The target is flavin-dependent thymidylate synthase.

Target sequence: MKIRLINHPRDPDRICAAAALSCYSREPSAAIFENITDENARKAIAKIVGMGHLSVIEHANFTFSIEGVSRALTHQLVRHRIASYSQQSQRYVSMDRAEYIVPPSIAADPESLRRYEALMDVIWKEYAKLCENAPKEDARYVLPNACNTNITVTMNARELWHFFTLRCCRRAQWEIRKMAWYMLEAARKTSPILFENAGPACVRGPCPEGEYSCGKPVRKGETPSDLDEEVLVGKPSQE

Starting nanobody, numbered sequentially along the chain: QVQLQESGGGLVQAGGSLRLSCAASGNTSRINSMGWYRQAPGKEREFVAAIPRIGSAVYADSVKGRFTISRDNAKNTVYLQMNSLKPEDTAVYYCASVSLGYWGQGTQVTVSS

Here is the predicted structure of the unmutated complex.
């Protein structure tokens, strides 16, 4: 899995802070943007976010290049509707290399891994044969949910906050949770003020799951060390 | 039409370390997980570790925490870092494709007490 932040505004924290303060200032947002200190930007953003006035952080958009993820992951991801997506097309791009995701629970048992990959080899052989006599858009019907794909996603900072709240939680599916944490780390590097309190709900207070809590709350600014583990037991998180 | 070539075997004292390499060449397009297997004299070949092209590595219980498998997909090469070696680790180590039946020639690892 490779995640790269490929486009963002110049100084996203200052843009959002200037937008927030311009509502209460005689000065235009351009003047506030040029003169605001990091301390005052932090205070302005913290106040607006604390009041629940999240429309202000919609001024910052972030575009990610996502590689080495499953189609099962992208089925979950695209349910976040306040976003733009461009995914690699199986209609026009040949899937001639057998590239697929192996879940950790399958990889953990050598016999399960062997059976999984033996099946994938059969699938790609049959895909290649079908492509000899049928269009790629029809032959792709045999390709599995595990099939590797690439996707480009753009979200504003408000939608990213919502995405990270849902998907950074240990109750989220392991693959999308790993991707969400990598996206959050990249966002923190470019916009530390906007994303300092972003992450699962337990960063901001007690776990909302109560007795269903994972018992491992994430602290502000921390990144979990367990991202390569399947940590979900019981119900699927968000399908 | 795949060739697997192991290297890095040898003699080492107990508690020592070795790094094995396996280079794949030929038509590698269908290879996904690569693995290491070992066979001690008079014993059946046993699983050691495997790594998918995309995903997490898997280990036999006897080597967890001591061995690390890694992969360079651009070089079609798989590595086995063997630390804290024990006399029980003495075997011929084979590189293999997990499901496609391609095997290397093997490399001898000998751990003296």
């Amino acid at each position: 899995m490779k995640i790269r932040l490929i486009n963002h505004p110049r100084d996203p924290d200052r843009i959002c802070a200037a937008a927030a303060l311009s509502c209460y200032s005689r000065e235009p947002s351009a003047a506030i943007f040029e003169n605001i200190t990091d301390e005052n930007a932090r205070k302005a953003i913290a106040k607006i976010v604390g009041m629940g006035h999240l429309s202000v952080i919609e001024h910052a958009n972030f575009t990610f290049s996502i590689e080495g993820v499953s189609r099962a992951l992208t089925h979950q991801l695209v349910r976040h509707r306040i976003a733009s997506y461009s995914q690699q097309s199986q209609r026009y791009v040949s899937m001639d290399r057998a590239e697929y995701i192996v879940p950790p629970s399958i990889a953990a048992d050598p016999e399960s891994l062997r059976r999984y990959e033996a099946l994938m080899d059969v699938i790609w052989k049959e895909y290649a044969k079908l492509c000899e006599n049928a269009p790629k858009e029809d032959a792709r019907y045999v390709l599995p949910n595990a099939c590797n794909t690439n996707i480009t996603v753009t979200m504003n900072a408000r939608e990213l906050w919502h995405f990270f709240t849902l998907r950074c939680c240990r109750r989220a599916q392991w693959e999308i949770r790993k991707m969400a944490w990598y996206m959050l780390e990249a966002a923190r590097k470019t916009s530390p003020i906007l994303f300092e309190n972003a992450g699962p709900a337990c960063v901001r207070g007690p776990c909302p799951e109560g007795e269903y809590s994972c018992g491992k709350p994430v602290r502000k600014g921390e990144t979990p060390s367990d991202l390569d583990e399947e940590v979900l037991v019981g119900k699927p998180s968000q399908e | 039409q795949v060739q697997l070539q192991e290297s890095g075997g040898g003699l080492v004292q107990a508690g020592g370390s070795l790094r094995l390499s396996c280079a794949a060449s030929g038509n590698t397009s269908r290879i996904n997980s690569m693995g290491w297997y070992r066979q001690a004299p008079g014993k059946e070949r046993e699983f050691v570790a495997a790594i998918p092209r995309i995903g997490s590595a898997v280990y036999a219980d006897s080597v967890k925490g001591r061995f690390t498998i890694s992969r360079d997909n651009a070089k079609n090469t798989v590595y086995l870092q063997m630390n804290s070696l024990k006399p029980e680790d003495t075997a011929v180590y084979y590189c293999a494709s997990v499901s496609l039946g391609y095997w290397g020639q093997g490399t001898q690892v000998t751990v003296s007490s």

Every structure and outcome here reflects how a prediction model sees the interface, and none is a laboratory measurement.

## Step 1: Tyr59 to Arg

Replacing Tyr59 with Arg in the nanobody's CDR2 is predicted to stabilize the complex greatly. The starting design has no reliable placement on the target, whereas this variant settles into one, with Arg59 lying against the target's Glu229 and forming a salt bridge. A long, positive side chain can pair with that loop carboxylate as tyrosine cannot, which plausibly anchors the pose. This variant becomes the current lead.

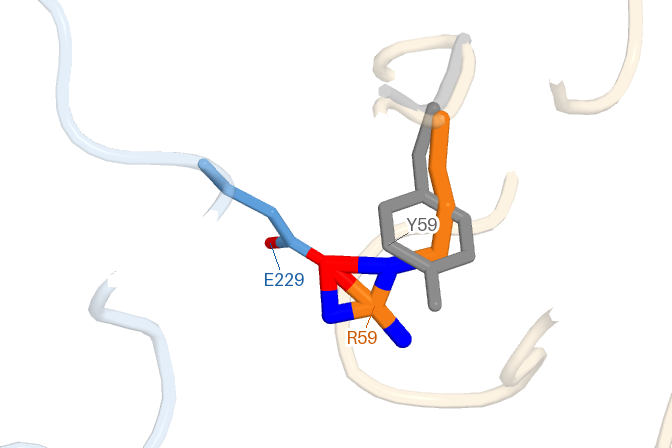
Tyr59 to Arg beside target Glu229, with the old binder overlaid on the new pose, the old side chain in gray, the new in orange and target residues in blue. Only one of the repeated predictions is pictured each time, with dashes for its possible hydrogen bonds; the discussion ignores those that don't recur across predictions.

## Step 2: Ser56 to Arg

With Ser56 changed to Arg in CDR2, the nanobody is far less likely to bind, by the model. Serine hydrogen-bonds to the target's Lys178 and Asp228 and rests against the latter. With arginine, the model finds no dependable pose. The site probably suits a compact polar group, and a bulky cation beside Lys178 may bring both crowding and repulsion. Ser56 stays.

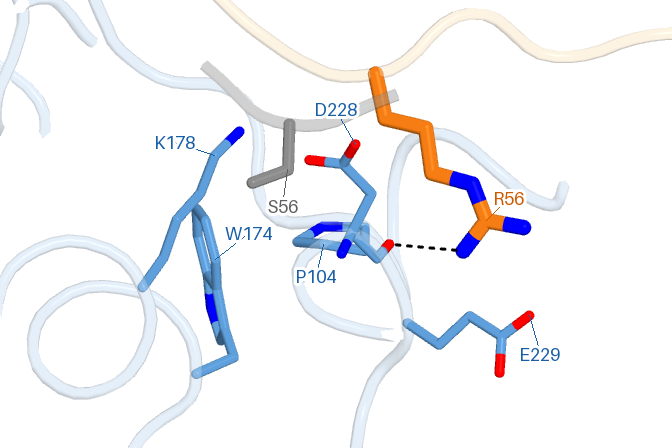
Ser56 to Arg, with target Pro104, Trp174, Lys178, Asp228 and Glu229.

## Step 3: Val58 to Ala

Trimming Val58 to Ala in CDR2 is predicted to be advantageous. Valine sits against Pro104, Ala107 and Ala108 on a helical surface of the target, and alanine keeps Pro104 and Ala108. Meanwhile, the nanobody's Ser99 in CDR3 gains a hydrogen bond to the backbone of target Leu113. A smaller side chain may let the whole nanobody seat better. Ala58 joins Arg59 in the current lead.

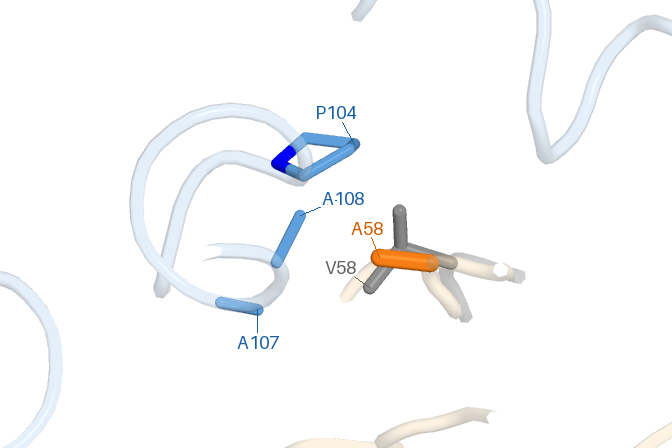
Val58 to Ala, with target Pro104, Ala107 and Ala108.

## Step 4: Ala57 to Lys

Substituting Lys for Ala57 in CDR2 is predicted to be tolerated, with no real change. Alanine only grazes the target's Pro104 and Asp228, and lysine adds just a glancing contact with Glu229. Despite the nearby acids, no salt bridge appears, suggesting that the flexible side chain stays mostly in solvent. The current lead keeps Ala57.

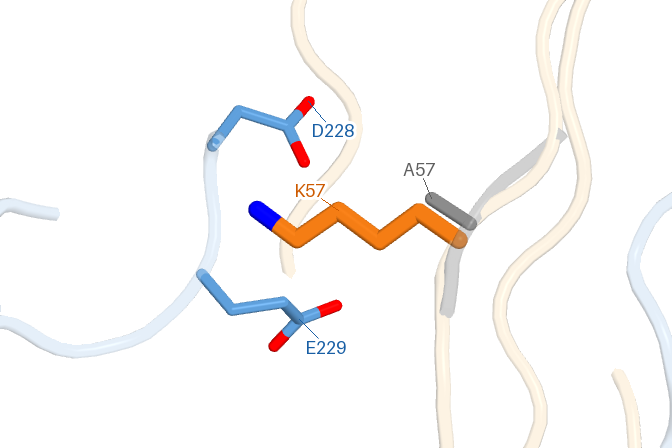
Ala57 to Lys, with target Asp228 and Glu229.

## Step 5: Pro52 to Leu

When Pro52 in CDR2 becomes Leu, the modelled interaction gets much weaker. Proline rests against the target's Val102, and the leucine variant cannot be placed with confidence. Both residues are nonpolar, so the likely issue is shape: proline is compact and restrains the backbone, perhaps holding CDR2 in a conformation that fits. Pro52 is retained.

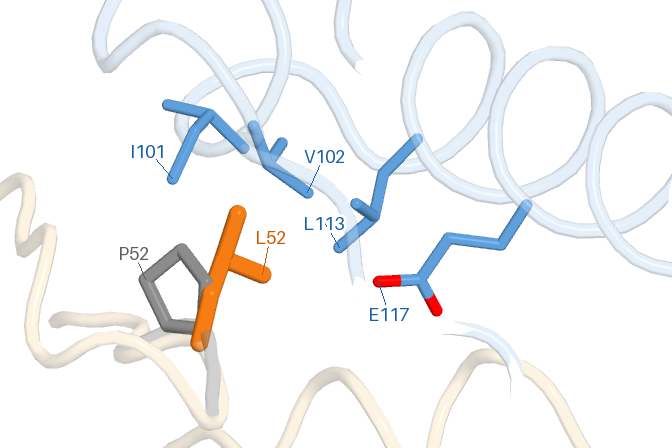
Pro52 to Leu, with the variant overlaid on the earlier pose near target Ile101, Val102, Leu113 and Glu117.

## Step 6: Ile54 to Gly

Changing Ile54 to Gly in CDR2 is predicted to be severely damaging. Isoleucine nestles among the target's Gly68, Glu99, Ile101 and Asn148, where loop and strand residues meet. Glycine leaves no side chain to fill that space, and no convincing pose remains. Lost nonpolar burial is the likely cause, perhaps compounded by a looser loop. The substitution is dropped.

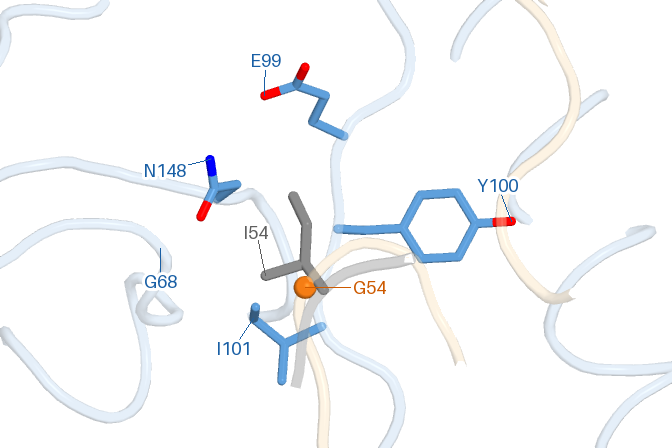
Ile54 to Gly, with target Gly68, Glu99, Tyr100, Ile101 and Asn148.

## Step 7: Ser29 to Asp and Gly55 to Arg

Together, Ser29 to Asp in CDR1 and Gly55 to Arg in CDR2 are predicted to destabilize the complex sharply. In the current lead, Ser29 just brushes the target's Arg97, and Gly55 lightly meets Ile101 and Lys178. The double variant has no settled placement. Arginine could crowd the turn and repel Lys178, but this step cannot separate the two substitutions. Neither is kept.

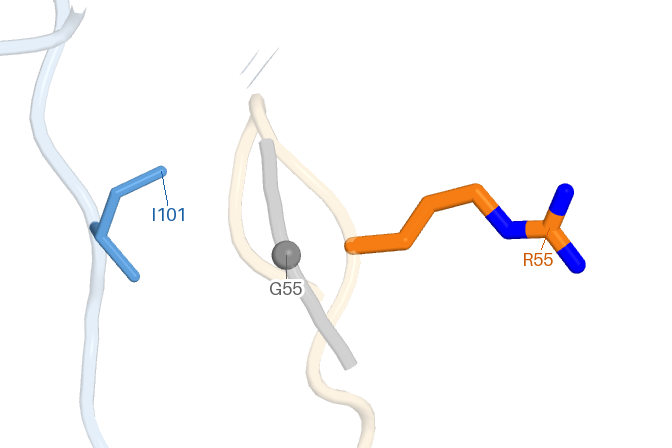
Gly55 to Arg, with target Ile101.

## Step 8: Arg53 to Thr

Exchanging Arg53 for Thr in CDR2 is predicted to diminish binding greatly. Arg53 lies near the target's Arg97, an apparently unfavorable pairing of positive charges, yet with threonine the model loses its grip on the pose. The contacts do not explain this result. Arg53 remains.

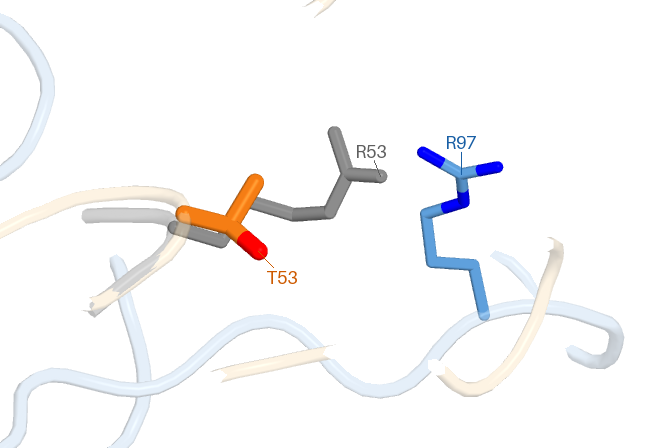
Arg53 to Thr, with the variant overlaid on the earlier pose beside target Arg97.

## Step 9: Arg53 to Glu and Ala58 to Met

Combining Arg53 to Glu with Ala58 to Met, both in CDR2, makes the nanobody much less likely to bind, by the model. Glutamate could in principle attract the target's Arg97, but no trustworthy pose emerges. Methionine may be too large for alanine's place against target Pro104 and Ala108. However, losing Arg53 was already costly alone, so the effect of Met58 is unresolved. Both substitutions are discarded.

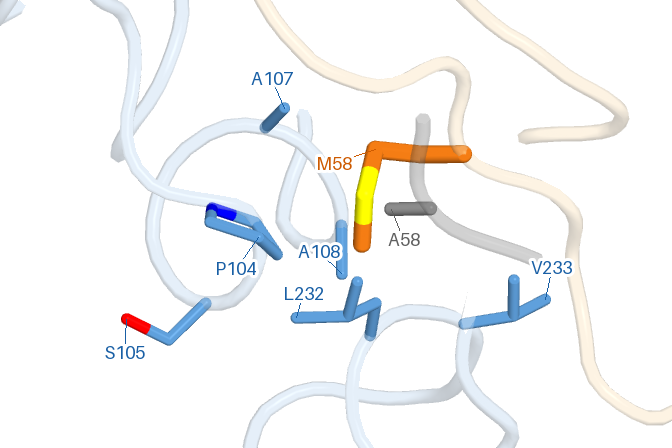
Ala58 to Met, with target Pro104, Ser105, Ala107, Ala108, Leu232 and Val233.

## Step 10: Ser33 to Thr and Ala57 to Thr

The pair of Ser33 to Thr in CDR1 and Ala57 to Thr in CDR2 is predicted to boost binding. Like serine, Thr33 contacts the target's Leu113 and hydrogen-bonds to Glu117, although a backbone hydrogen bond to Glu117 disappears. Thr57 still skims target Pro104 but no longer Asp228. Threonine's added methyl might fit better against Leu113, but the contacts show no obvious gain, and neither substitution can be credited alone. Both enter the current lead.

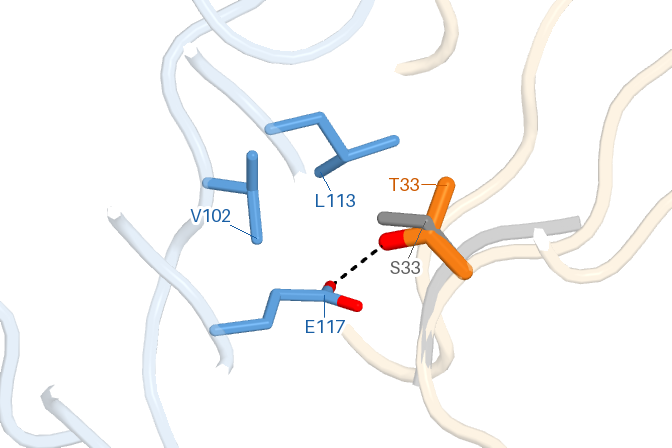
Ser33 to Thr, with target Val102, Leu113 and Glu117.

## Step 11: Ser56 to Asn

With Asn in place of Ser56, the modelled interaction is essentially unchanged. Serine now leans on the target's Trp174 and hydrogen-bonds to Lys178. Asparagine preserves both interactions and also rests against Lys178. Set beside the arginine result, this suggests that the position suits a small, neutral hydrogen-bond acceptor. The current lead keeps serine.

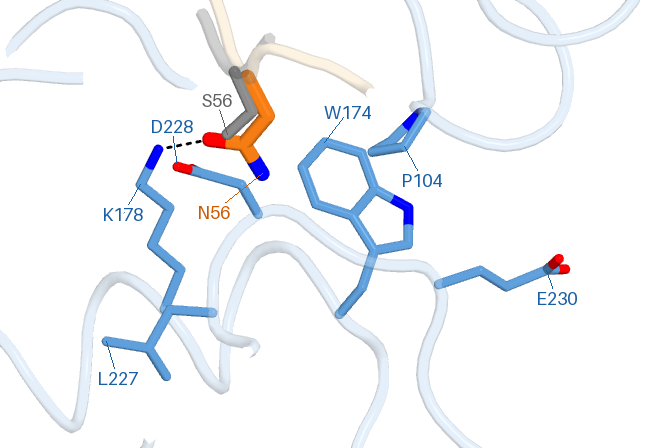
Ser56 to Asn, with target Pro104, Trp174, Lys178, Leu227, Asp228 and Glu230.

## Step 12: Ser29 to Glu

Turning Ser29 into Glu in CDR1 is predicted to be neutral. Neither residue makes a persistent contact with the target, so the added charge probably faces solvent. Tolerance of an acid here hints that Arg55 was the greater problem in step 7, though the acid and the background differ. Glu29 is not adopted.

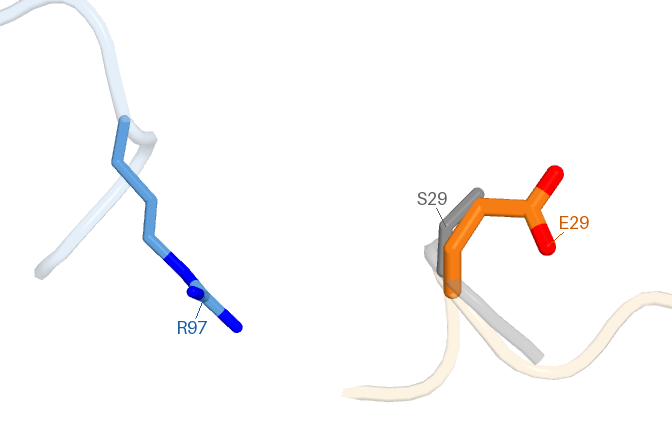
Ser29 to Glu, with target Arg97.

## Step 13: Asn32 to His and Ile54 to Asp

Asn32 to His in CDR1, made alongside Ile54 to Asp in CDR2, is predicted to destabilize the complex. Histidine retains asparagine's contacts with the target's Tyr100 and Glu117, including the hydrogen bond to Glu117, and adds one to the Tyr100 backbone. Aspartate gives up isoleucine's snug fit and brings a negative charge near target Glu99. Given the glycine result, Asp54 is the likelier cause, but His32 is not tested alone. The current lead stands.

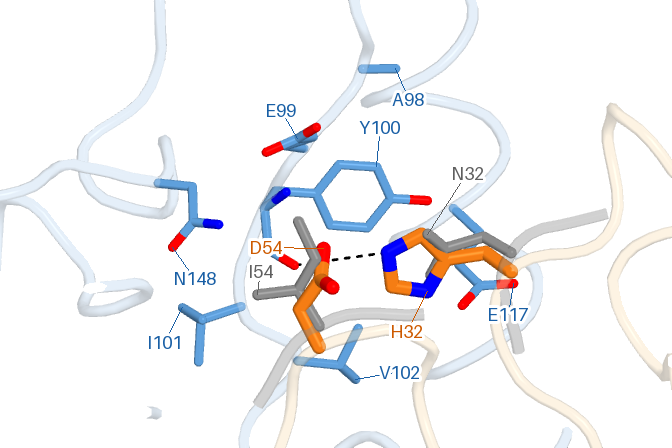
Asn32 to His and Ile54 to Asp, with target Glu99, Tyr100, Ile101, Glu117 and Asn148.

## Step 14: Gly55 to Ile

On replacing Gly55 with Ile in CDR2, the modelled interaction weakens considerably. Glycine makes light contact with the target's Met1, Gly68 and Ile101, while isoleucine only brushes Met1 and Lys178. The neighboring nanobody residue Ser56 also loses its hydrogen bond to Lys178. The turn probably needs glycine's small size or backbone freedom, which would fit the arginine variant too. Gly55 is kept.

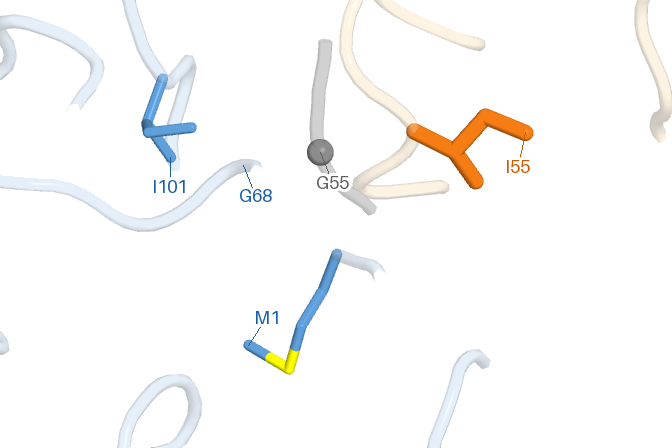
Gly55 to Ile, with target Met1, Gly68 and Ile101.

## Step 15: Ile31 to Ser and Thr33 to Ser

Making Ile31 to Ser and Thr33 to Ser together in CDR1 is predicted to be highly damaging. Ile31 has no lasting target contact, whereas Ser31 grazes the target's Ala98 and Tyr100. Ser33 keeps threonine's interactions and restores the backbone hydrogen bond to target Glu117, and the nanobody's Tyr37 gains contact with target Pro110. Between the substitutions, however, Asn32 loses its hold on Tyr100 and Glu117, hydrogen bond included. Since earlier leads carried Ser33, I suspect that Ile31 supports the loop's shape, though the pairing leaves this unproven. Neither substitution is carried forward.

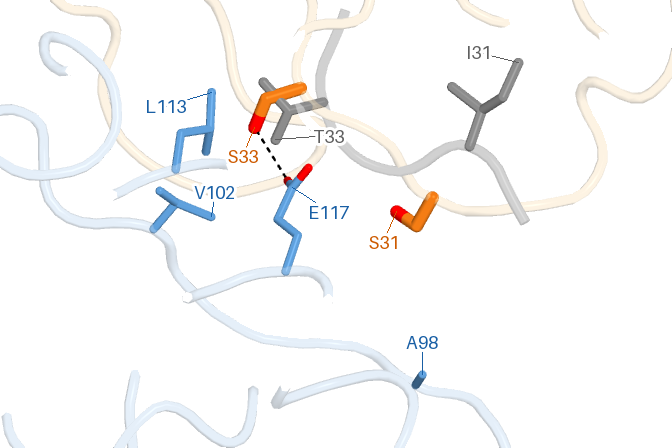
Ile31 to Ser and Thr33 to Ser, with target Ala98, Val102, Leu113 and Glu117.

## The final design

The best design overall comes from step 10 and carries Ser33 to Thr, Ala57 to Thr, Val58 to Ala and Tyr59 to Arg. By the model, it is far more likely to bind than the starting nanobody, although confidence in its interface is only moderate.

Final sequence: QVQLQESGGGLVQAGGSLRLSCAASGNTSRINTMGWYRQAPGKEREFVAAIPRIGSTARADSVKGRFTISRDNAKNTVYLQMNSLKPEDTAVYYCASVSLGYWGQGTQVTVSS

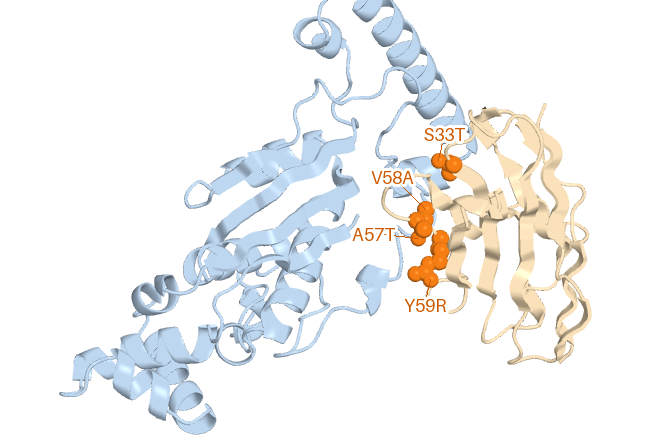
The whole final complex, with the target in pale blue, the binder in pale orange and side chains that differ from the start as orange spheres.

## What this target wants from a binder

The predictions favor an interface built largely on CDR2. They prefer the nanobody's Pro52 against target Val102, a bulky nonpolar Ile54 among Gly68, Glu99, Ile101 and Asn148, and glycine at 55. Position 56 suits Ser or Asn facing target Trp174 and Lys178, position 58 a small alanine against Pro104, and position 59 arginine near Glu229. Arg53 is favored for reasons that remain unclear.

Along the target's helices, the modelled interface uses the nanobody's polar Asn32, Thr33 and Ser99 to hydrogen-bond to Glu117, while its Arg30 forms a salt bridge with Asp121. The nanobody's Phe47, Ala50 and Val98 supply nonpolar contact with target Ala108, Ala107 and Pro110, respectively. Of these, only positions 32 and 33 were varied.

Nanobody positions 29 and 57 appear permissive. The predictions argue against replacing Pro52 or Arg53, removing the nonpolar bulk at 54, adding a large side chain at 55, placing arginine at 56, or disturbing CDR1 so that Asn32 leaves the target.